# Side-chain recognition between a nanobody and a DUF3303 protein

The target was a DUF3303 domain-containing protein.

Target sequence: MDAAILVHMKEGKTYEDWEELMLNAYDNRKEVEDGKIVYGKANDNTAIILRFDFDPAEMAKRLEDLEFMERVAEVVESREMFSLSPMQRP

Starting nanobody, numbered sequentially along the chain: DVQLVESGGGLVQPGGSLRLSCAASGFTIISADMGWFRQAPGKEREFIGAIAKYTIDKFYAISEKGRFTISRDNSKNTLYLQMNSLRPEDTAVYYCAKLKNVFSMDPEDVDYWGQGTLVTVSS

A model of the two together, with the target as the first chain:
């Protein structure tokens, strides 16, 4: 599964706070190096992430990691996500 | 027995607001990944958003552009969908869902559906 994700930071948190959290989590640095994660700054408190070869079941297990999710909740207010697929035209 | 009962649907004018409720029974709502879907006439069920178990982490479909807000009240075991700035194209049956996981954006990955509540946006 390929996905695009918009990440909105909490008031008082920045893109740099999120970037540090994201890069230091799991194998994310390696996935960035391998082109499986491409990300960027939309503004001081919004990030855009493209994830390629995204395993929904594996990512759901990360959300069960309560210690990690507490750190996420300190930085992230909300996320907007959609799966990427070939465009189907009428 | 898991049951999800939606309420709060009805007729509303364009630009109006509506709050939908989903009363859950047979499980504790904070322990489940929960979501909202809708189905417009002649269309497939469409993911609106989800809230992850045990956290306040929320996921929304980009098409809503911040008009809809998911929340839950754990003391009432109830999921909510606040809908603002409603448009005629928001006319649909709205479904509460208990998800296999918070990334269950495909209707086939939903564990349990509510019966739905009709929202009609018309002048």
């Amino acid at each position: 599964m390929d996905a695009a994700i918009l990440v909105h930071m909490k008031e008082g948190k920045t893109y740099e706070d999120w970037e540090e959290l994201m890069l230091n989590a799991y194998d994310n640095r390696k996935e960035v190096e391998d082109g499986k994660i491409v990300y960027g700054k939309a503004n001081d408190n919004t990030a855009i992430i493209l994830r390629f070869d995204f395993d929904p079941a594996e990512m759901a297990k990360r959300l069960e990691d309560l210690e990690f999710m507490e750190r996420v909740a300190e930085v992230v207010e909300s996320r907007e996500m959609f799966s990427l697929s070939p465009m189907q035209r009428p | 027995d898991v049951q999800l009962v939606e309420s709060g649907g009805g007729l509303v004018q364009p630009g109006g607001s509506l709050r939908l409720s989903c009363a859950a029974s047979g499980f504790t709502i904070i322990s489940a990944d929960m979501g909202w879907f809708r189905q417009a006439p002649g269309k497939e069920r469409e993911f609106i958003g989800a809230i992850a178990k045990y956290t306040i982490d929320k996921f929304y479909a980009i098409s809503e552009k911040g008009r809809f807000t998911i929340s839950r009240d754990n003391s009432k075991n109830t999921l909510y969908l606040q809908m603002n700035s409603l448009r005629p194209e928001d006319t649909a049956v709205y479904y509460c869902a208990k998800l296999k996981n918070v990334f269950s954006m495909d209707p086939e990955d939903v564990d349990y559906w509510g019966q739905g509540t009709l929202v009609t946006v018309s002048s």

All structures and outcomes described here were computed predictions, and none was tested by experiment.

## 1. T55S, F59R and N101F

Once T55S, F59R and N101F were made, the binder was predicted to grip the target more loosely than the starting design, which served as the reference. In that design, binder Thr55 lay against target Met69, Phe59 against target Met81, and Asn101 against target Ala60. The mutant could not be placed reliably. Putting a charge beside the nonpolar Met81 may have contributed.

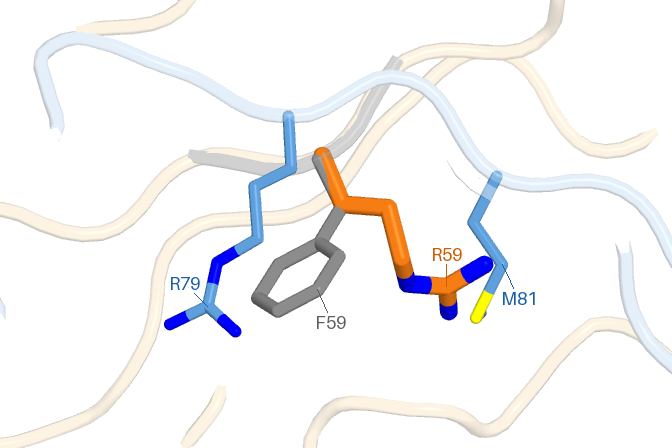
F59R overlaid on the earlier pose, with the old side chain gray, the new one orange, and target Arg79 and Met81 blue. In every panel, a dashed line is a polar contact in that particular model; the text follows the consensus of the predictions, so the two can differ.

## 2. D57G, F59Y and F103L

The mutant carrying D57G, F59Y and F103L was expected to bind more weakly than the reference. Binder Asp57 had formed a salt bridge with target Arg79, while binder Phe103 had nestled among target Phe54, Pro56, Met59, Ala60 and Met81. No dependable complex emerged, but glycine could supply no charge, and leucine offered less surface to that hydrophobic patch.

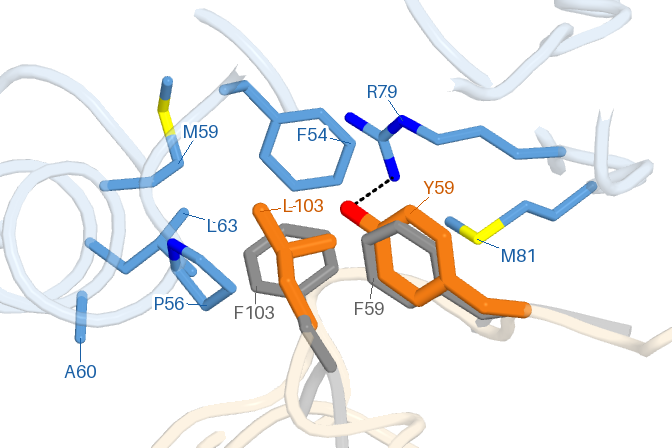
F103L and F59Y, with target residues including Phe54, Met59 and Met81.

## 3. N101V, V102F and F103R

For N101V, V102F and F103R, all in CDR3, the computed verdict was detrimental. Binder Val102 had only grazed target Leu63, whereas its neighbors on either side had both rested on target Ala60. The new contacts remained uncertain. Arginine, being costly to bury, seemed poorly suited to the nonpolar site of binder Phe103.

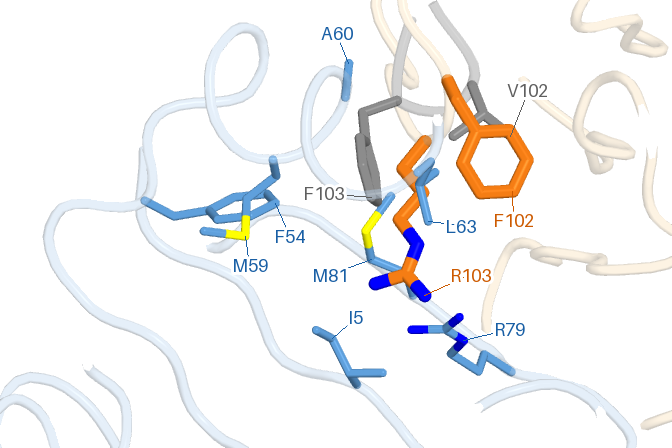
F103R and V102F overlaid on the earlier pose, near target Phe54, Met59, Leu63 and Met81.

## 4. I56P and N101H

Next came I56P and N101H, which greatly improved predicted binding. In CDR2, Ile56 had made no lasting contact, but proline settled against target Ser78. In CDR3, histidine kept the asparagine's contact with target Ala60 and also reached target Pro56. Binder Asp57 gained a hydrogen bond to the backbone of target Arg79, although binder Thr55 drew back from target Met69.

Proline may have stiffened its loop in a useful shape, and the histidine ring may have offered a broader packing face. Both changes were carried forward in the new reference.

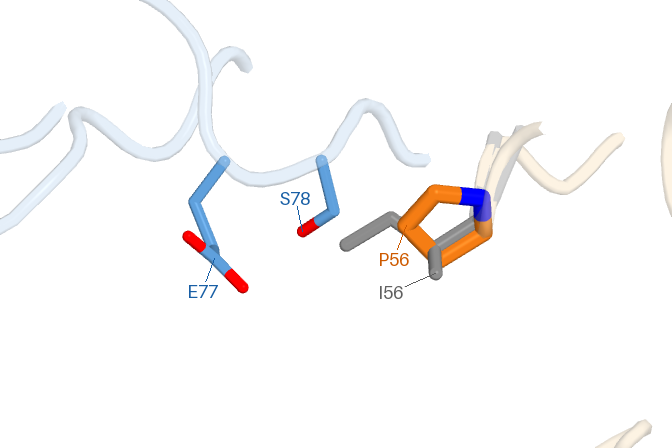
I56P beside target Glu77 and Ser78, with the old binder overlaid on the new pose.

## 5. K53Y, K58Y and H101V

When the binder took on K53Y, K58Y and H101V, its modelled engagement was severely impaired. Binder Lys53 had formed a salt bridge with target Glu64, which neutral tyrosine could not reproduce, and valine lacked the ring of His101. Binder Lys58 had hydrogen-bonded to target Arg79 and Met81 through backbone atoms, so its side chain's role was less clear. The mutant's position was unresolved.

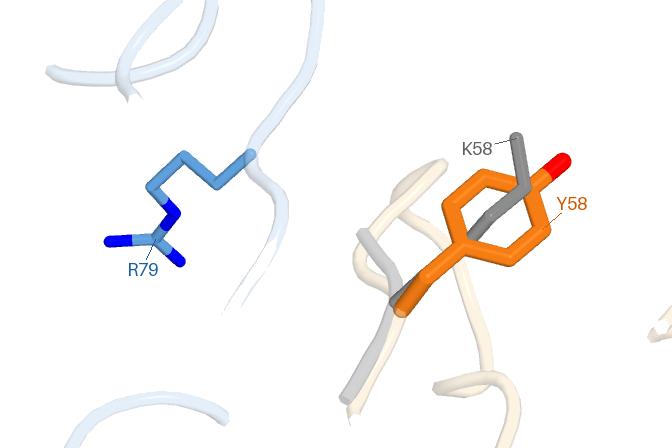
K58Y beside target Arg79.

## 6. P56N, K100E and H101N

Here P56N, K100E and H101N were examined, and predicted binding was diminished. Binder Asn56 merely brushed target Glu77, Ser78 and Arg79, where proline had sat firmly on Ser78. Binder Asn101 retained target Ala60 but lost target Pro56, and binder Phe103 lost target Leu63. Position 100 made no steady contact with either charge. The losses suggested that one or both of the replaced rings mattered.

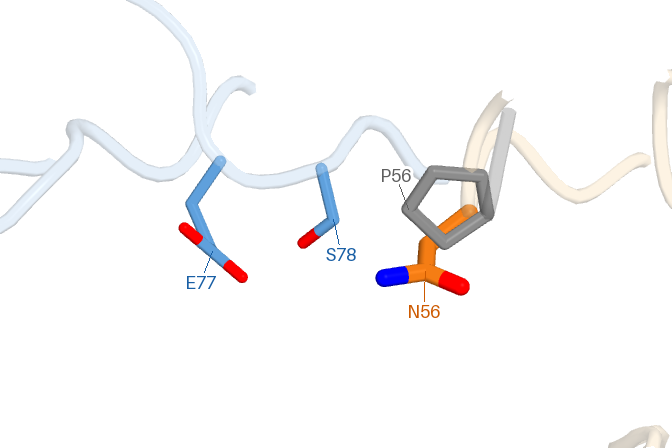
P56N beside target Glu77 and Ser78.

## 7. D57L, F59Y and V102T

With D57L, F59Y and V102T in place, the computed grip was far looser than the reference's. Leucine could provide neither the salt bridge nor the side-chain hydrogen bond between binder Asp57 and target Arg79. Tyrosine added a hydroxyl to a ring that had lain against target Met1, Met81, Phe82 and Ser83, and threonine added polarity near target Leu63. Without a trustworthy complex, these explanations remained tentative.

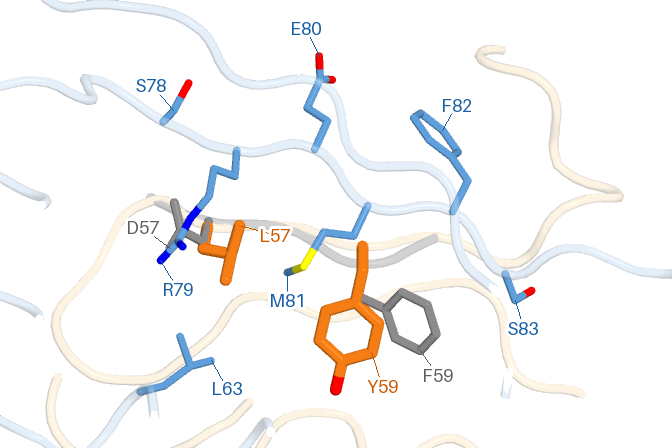
D57L and F59Y overlaid on the earlier pose, with target Leu63 and Ser78 through Ser83.

## 8. K58L and F103L

The K58L and F103L mutant was expected to bind much more weakly than the reference. Binder Leu58 preserved the backbone hydrogen bonds to target Arg79 and Met81 and added packing against Glu80. Binder Leu103 kept target Pro56, Met59 and Met81 but no longer reached Phe54, Ala60 or Leu63. Binder Phe59 also lost target Met1, Phe82 and Ser83. Since the backbone bonds at position 58 survived, poorer side-chain packing was the likelier cause.

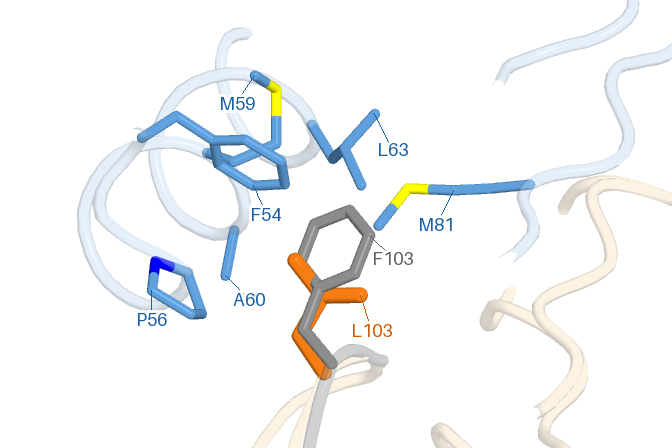
F103L among target Phe54, Pro56, Met59, Ala60, Leu63 and Met81.

## 9. F59W and F103L

The prediction for F59W with F103L was strongly detrimental. Both binder phenylalanines had touched target Met81, and the changes enlarged one while shrinking the other. No reliable arrangement was found. Tryptophan may have been too bulky, or may simply have failed to offset the smaller leucine.

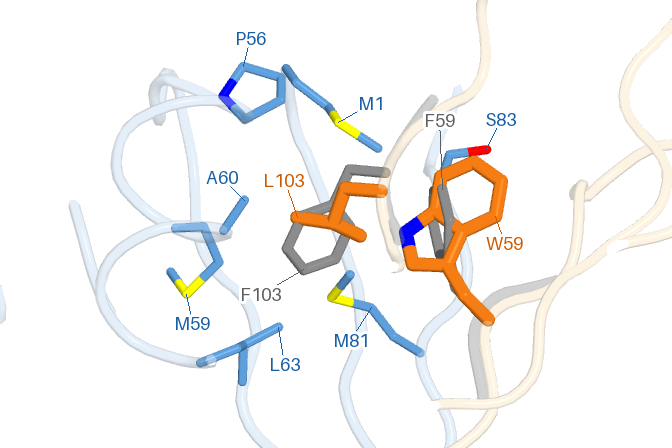
F103L and F59W, with target residues including Met1, Met59, Met81 and Ser83.

## 10. D57T and F103Y

The next pair, D57T and F103Y, sharply worsened predicted binding. Threonine removed the negative charge facing target Arg79. Tyrosine kept an aromatic ring at binder position 103 but brought a hydroxyl to a largely nonpolar site, where it might have lacked a hydrogen-bond partner. Either change could have been responsible, and the mutant's contacts could not be established.

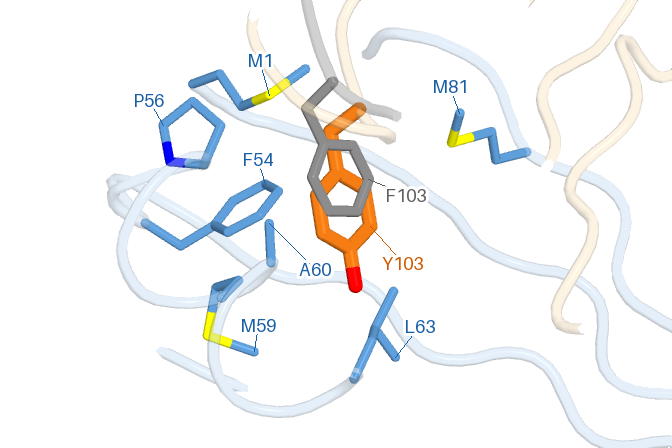
F103Y, with target residues including Phe54, Met59, Leu63 and Met81.

## 11. T55I, F59H and M105F

When the binder acquired T55I, F59H and M105F, its predicted engagement was greatly impaired. Binder Thr55 had only skimmed target Met69, but binder Phe59 and Met105 had both leaned on target Met1 and Ser83. A more polar ring at one position and a stiffer, bulkier side chain at the other may have disturbed this shared surface, although the bound geometry was uncertain.

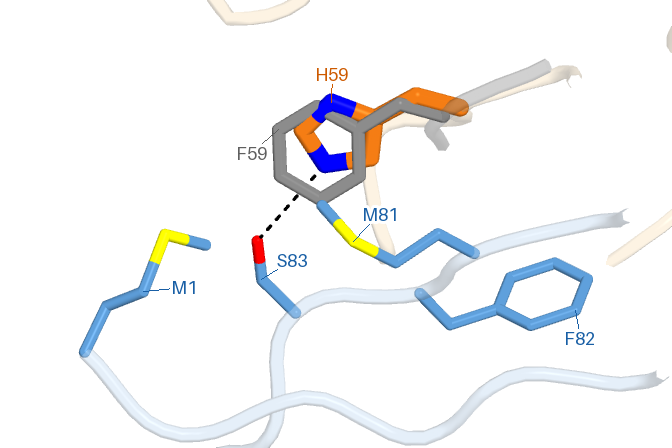
F59H beside target Met1, Met81, Phe82 and Ser83.

## 12. S31D, D33A and D109E

S31D, D33A and D109E were examined together, and computed binding was greatly enhanced. None of these positions, in CDR1 or CDR3, touched the target steadily before or after. Elsewhere, binder His101 gained packing against target Ala57, and binder Phe103 against target Met1.

Direct contacts at the changed sites did not explain the gain, though an indirect adjustment of CDR3 was possible. This mutant became the reference, with all three changes retained.

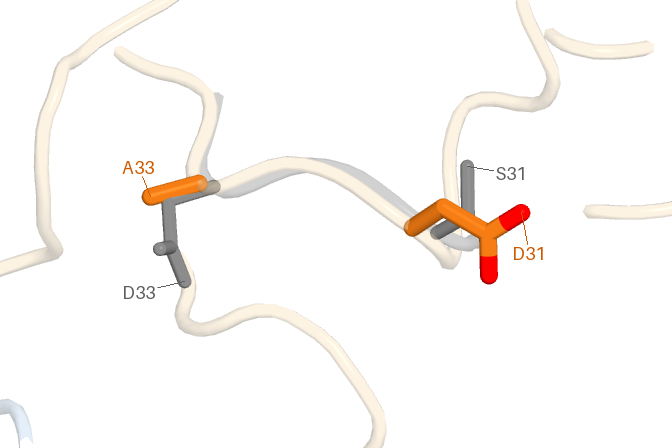
D33A and S31D, with no target residue near enough to be drawn.

## 13. K53N, D57E and F59R

Once K53N, D57E and F59R were introduced, the modelled grip was far looser than that of the new reference. Asparagine removed the charge paired with target Glu64. Glutamate kept the charge facing target Arg79 but lengthened its tether, and arginine replaced the ring lying along the target strand at Met81. Any of these could have hurt, and the mutant had no well-defined placement.

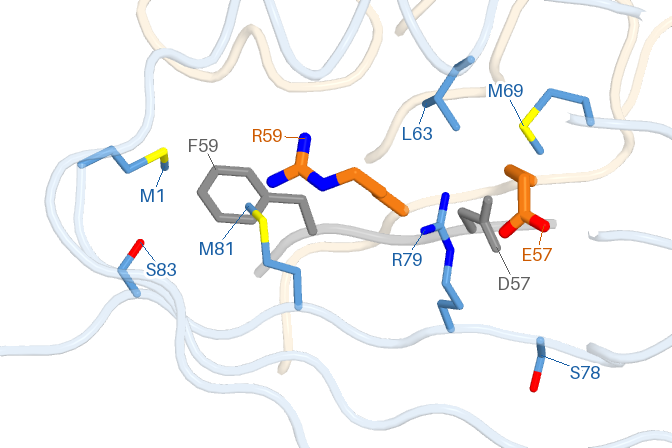
D57E and F59R, with target residues including Arg79, Met81 and Ser83.

## 14. P56S and F103L

Compared with the reference, the P56S and F103L mutant was expected to bind far more weakly. Binder Ser56 made only glancing contact with target Glu77, Ser78 and Arg79. Binder Leu103 again held target Pro56, Met59 and Met81, while giving up Met1, Phe54, Ala60 and Leu63. The same shrunken footprint had appeared in mutant 8, suggesting that leucine could not span the patch.

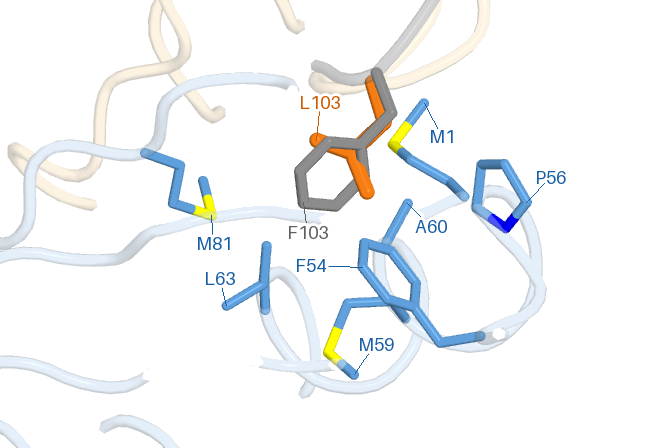
F103L, with target residues including Met1, Phe54, Ala60 and Leu63.

## 15. Y54N and M105G

For Y54N with M105G, the computed verdict was unfavorable. Binder Tyr54 had rested on target Leu66, and binder Met105 on target Met1 and Ser83. Neither smaller replacement maintained contact, and binder Phe103 also lost target Met1. Methionine may therefore have supported the neighboring aromatic packing as well as making its own.

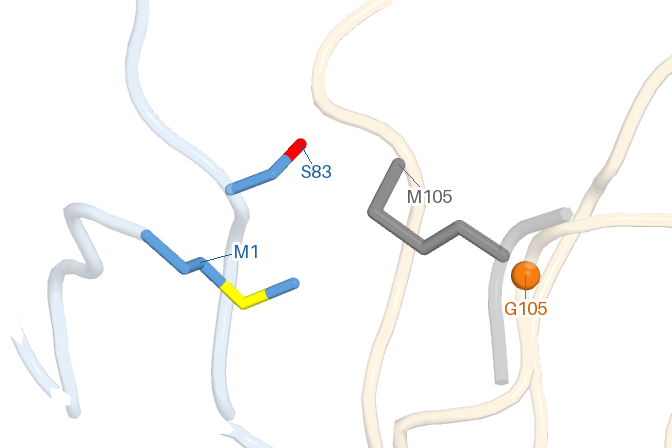
M105G beside target Met1 and Ser83.

## 16. D31R, A33S and V102I

Next came D31R, A33S and V102I, which left predicted binding about the same. Binder positions 31 and 33 still made no steady contact. Binder Ile102 brushed target Met81 as well as Leu63, while binder His101 lost target Ala57. The tolerated charge reversal suggested that an acid at position 31 was not essential. The reference was kept.

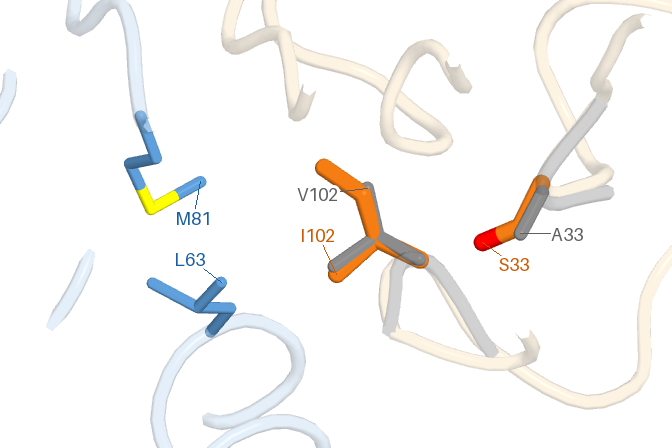
V102I and A33S, with target Leu63 and Met81.

## 17. K53R and F103M

When the binder took on K53R and F103M, its expected engagement was heavily impaired. Binder Arg53 preserved both the packing and the salt bridge with target Glu64. Binder Met103 reached target Phe54, Pro56, Met59 and Met81 but lost Met1, Ala60 and Leu63, and binder His101 slipped off target Pro56. These contacts pointed toward position 103, where a flexible chain seemed a poor substitute for a flat ring.

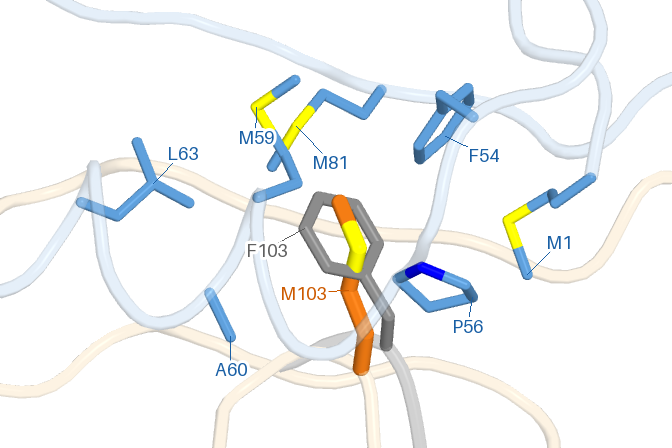
F103M, with target residues including Met1, Phe54, Ala60 and Leu63.

## 18. K100L and H101D

Here K100L and H101D were examined, and modelled binding was greatly diminished. Binder position 100 remained without a steady partner. Binder Asp101 kept target Ala60 but lost Pro56 and Ala57, perhaps because a short, charged side chain suited this nonpolar helical surface poorly. Farther away, binder Tyr60 lost its backbone hydrogen bond with target Ser83, and binder Met105 parted from target Met1.

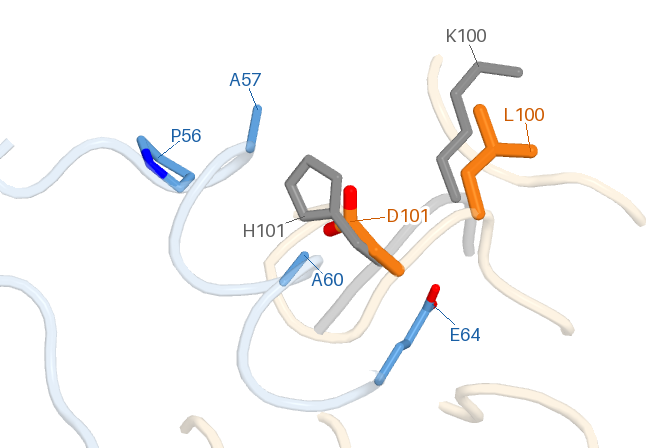
H101D and K100L, with target Pro56, Ala57, Ala60 and Glu64.

## 19. K53N and F59H

After K53N and F59H, the binder was predicted to hold the target far more loosely than the reference did. Binder Asn53 scarcely reached target Glu64, and the salt bridge was gone. Binder His59 stayed against target Met81 and Phe82 and hydrogen-bonded to Ser83, but lost Met1.

Binder Tyr60 also lost its backbone bond to target Ser83, while binder His101 and Phe103 lost target Ala57 and Leu63, respectively. New packing of binder Thr55 on target Met69, and binder Val102 on target Met81, apparently did not compensate.

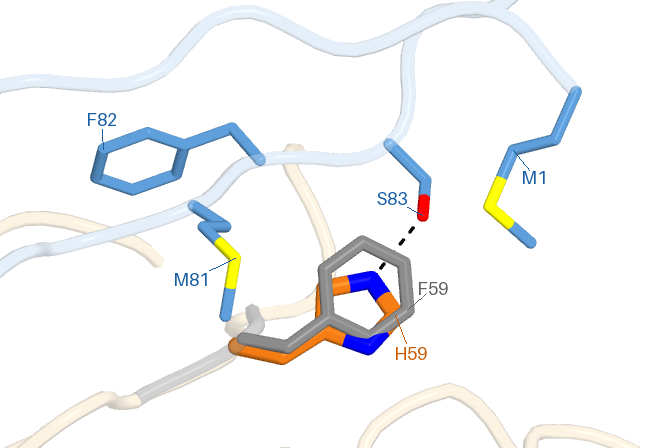
F59H with target Met1, Met81, Phe82 and Ser83.

## The resulting design and the target's preferences

Mutant 12 was the best design, carrying S31D, D33A, I56P, N101H and D109E. Its interface was modelled with confidence, and its predicted binding was far better than that of the start.

Final sequence: DVQLVESGGGLVQPGGSLRLSCAASGFTIIDAAMGWFRQAPGKEREFIGAIAKYTPDKFYAISEKGRFTISRDNSKNTLYLQMNSLRPEDTAVYYCAKLKHVFSMDPEEVDYWGQGTLVTVSS

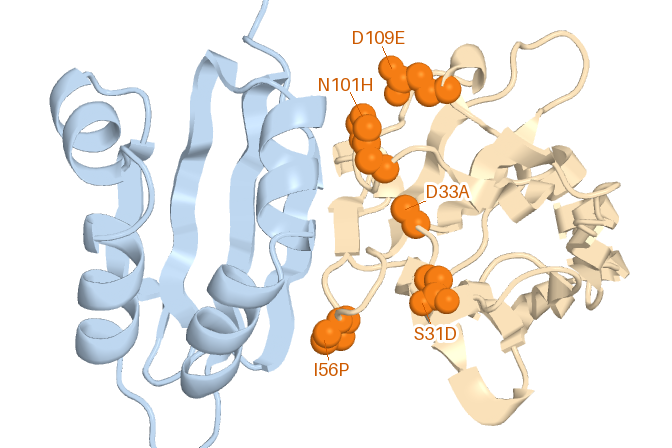
The whole final complex, with the target pale blue, the binder pale orange, and side chains differing from the start as orange spheres.

The predictions favored phenylalanine at binder position 103, spanning the hydrophobic patch of target Met1, Phe54, Pro56, Met59, Ala60, Leu63 and Met81. Beside it, they favored a histidine ring at 101 against target Pro56, Ala57 and Ala60, and a flexible methionine at 105 against target Met1 and Ser83.

Along the target strand from Arg79 to Ser83, the preferred binder paired its backbone through Lys58 and Tyr60, laid Phe59 alongside, and packed Tyr60 and Lys65 against target Phe82. Binder Pro56 met target Ser78, and binder Tyr54 met target Leu66. Complementary charges joined binder Asp57 to target Arg79 and binder Lys53 to target Glu64.

Because every mutant combined changes, these individual preferences remained inferences. Taken together, the predictions argued against nonaromatic or more polar residues at binder position 103, replacing Phe59, shrinking the side chains at 54, 101 or 105, giving up proline at 56, and removing either salt bridge.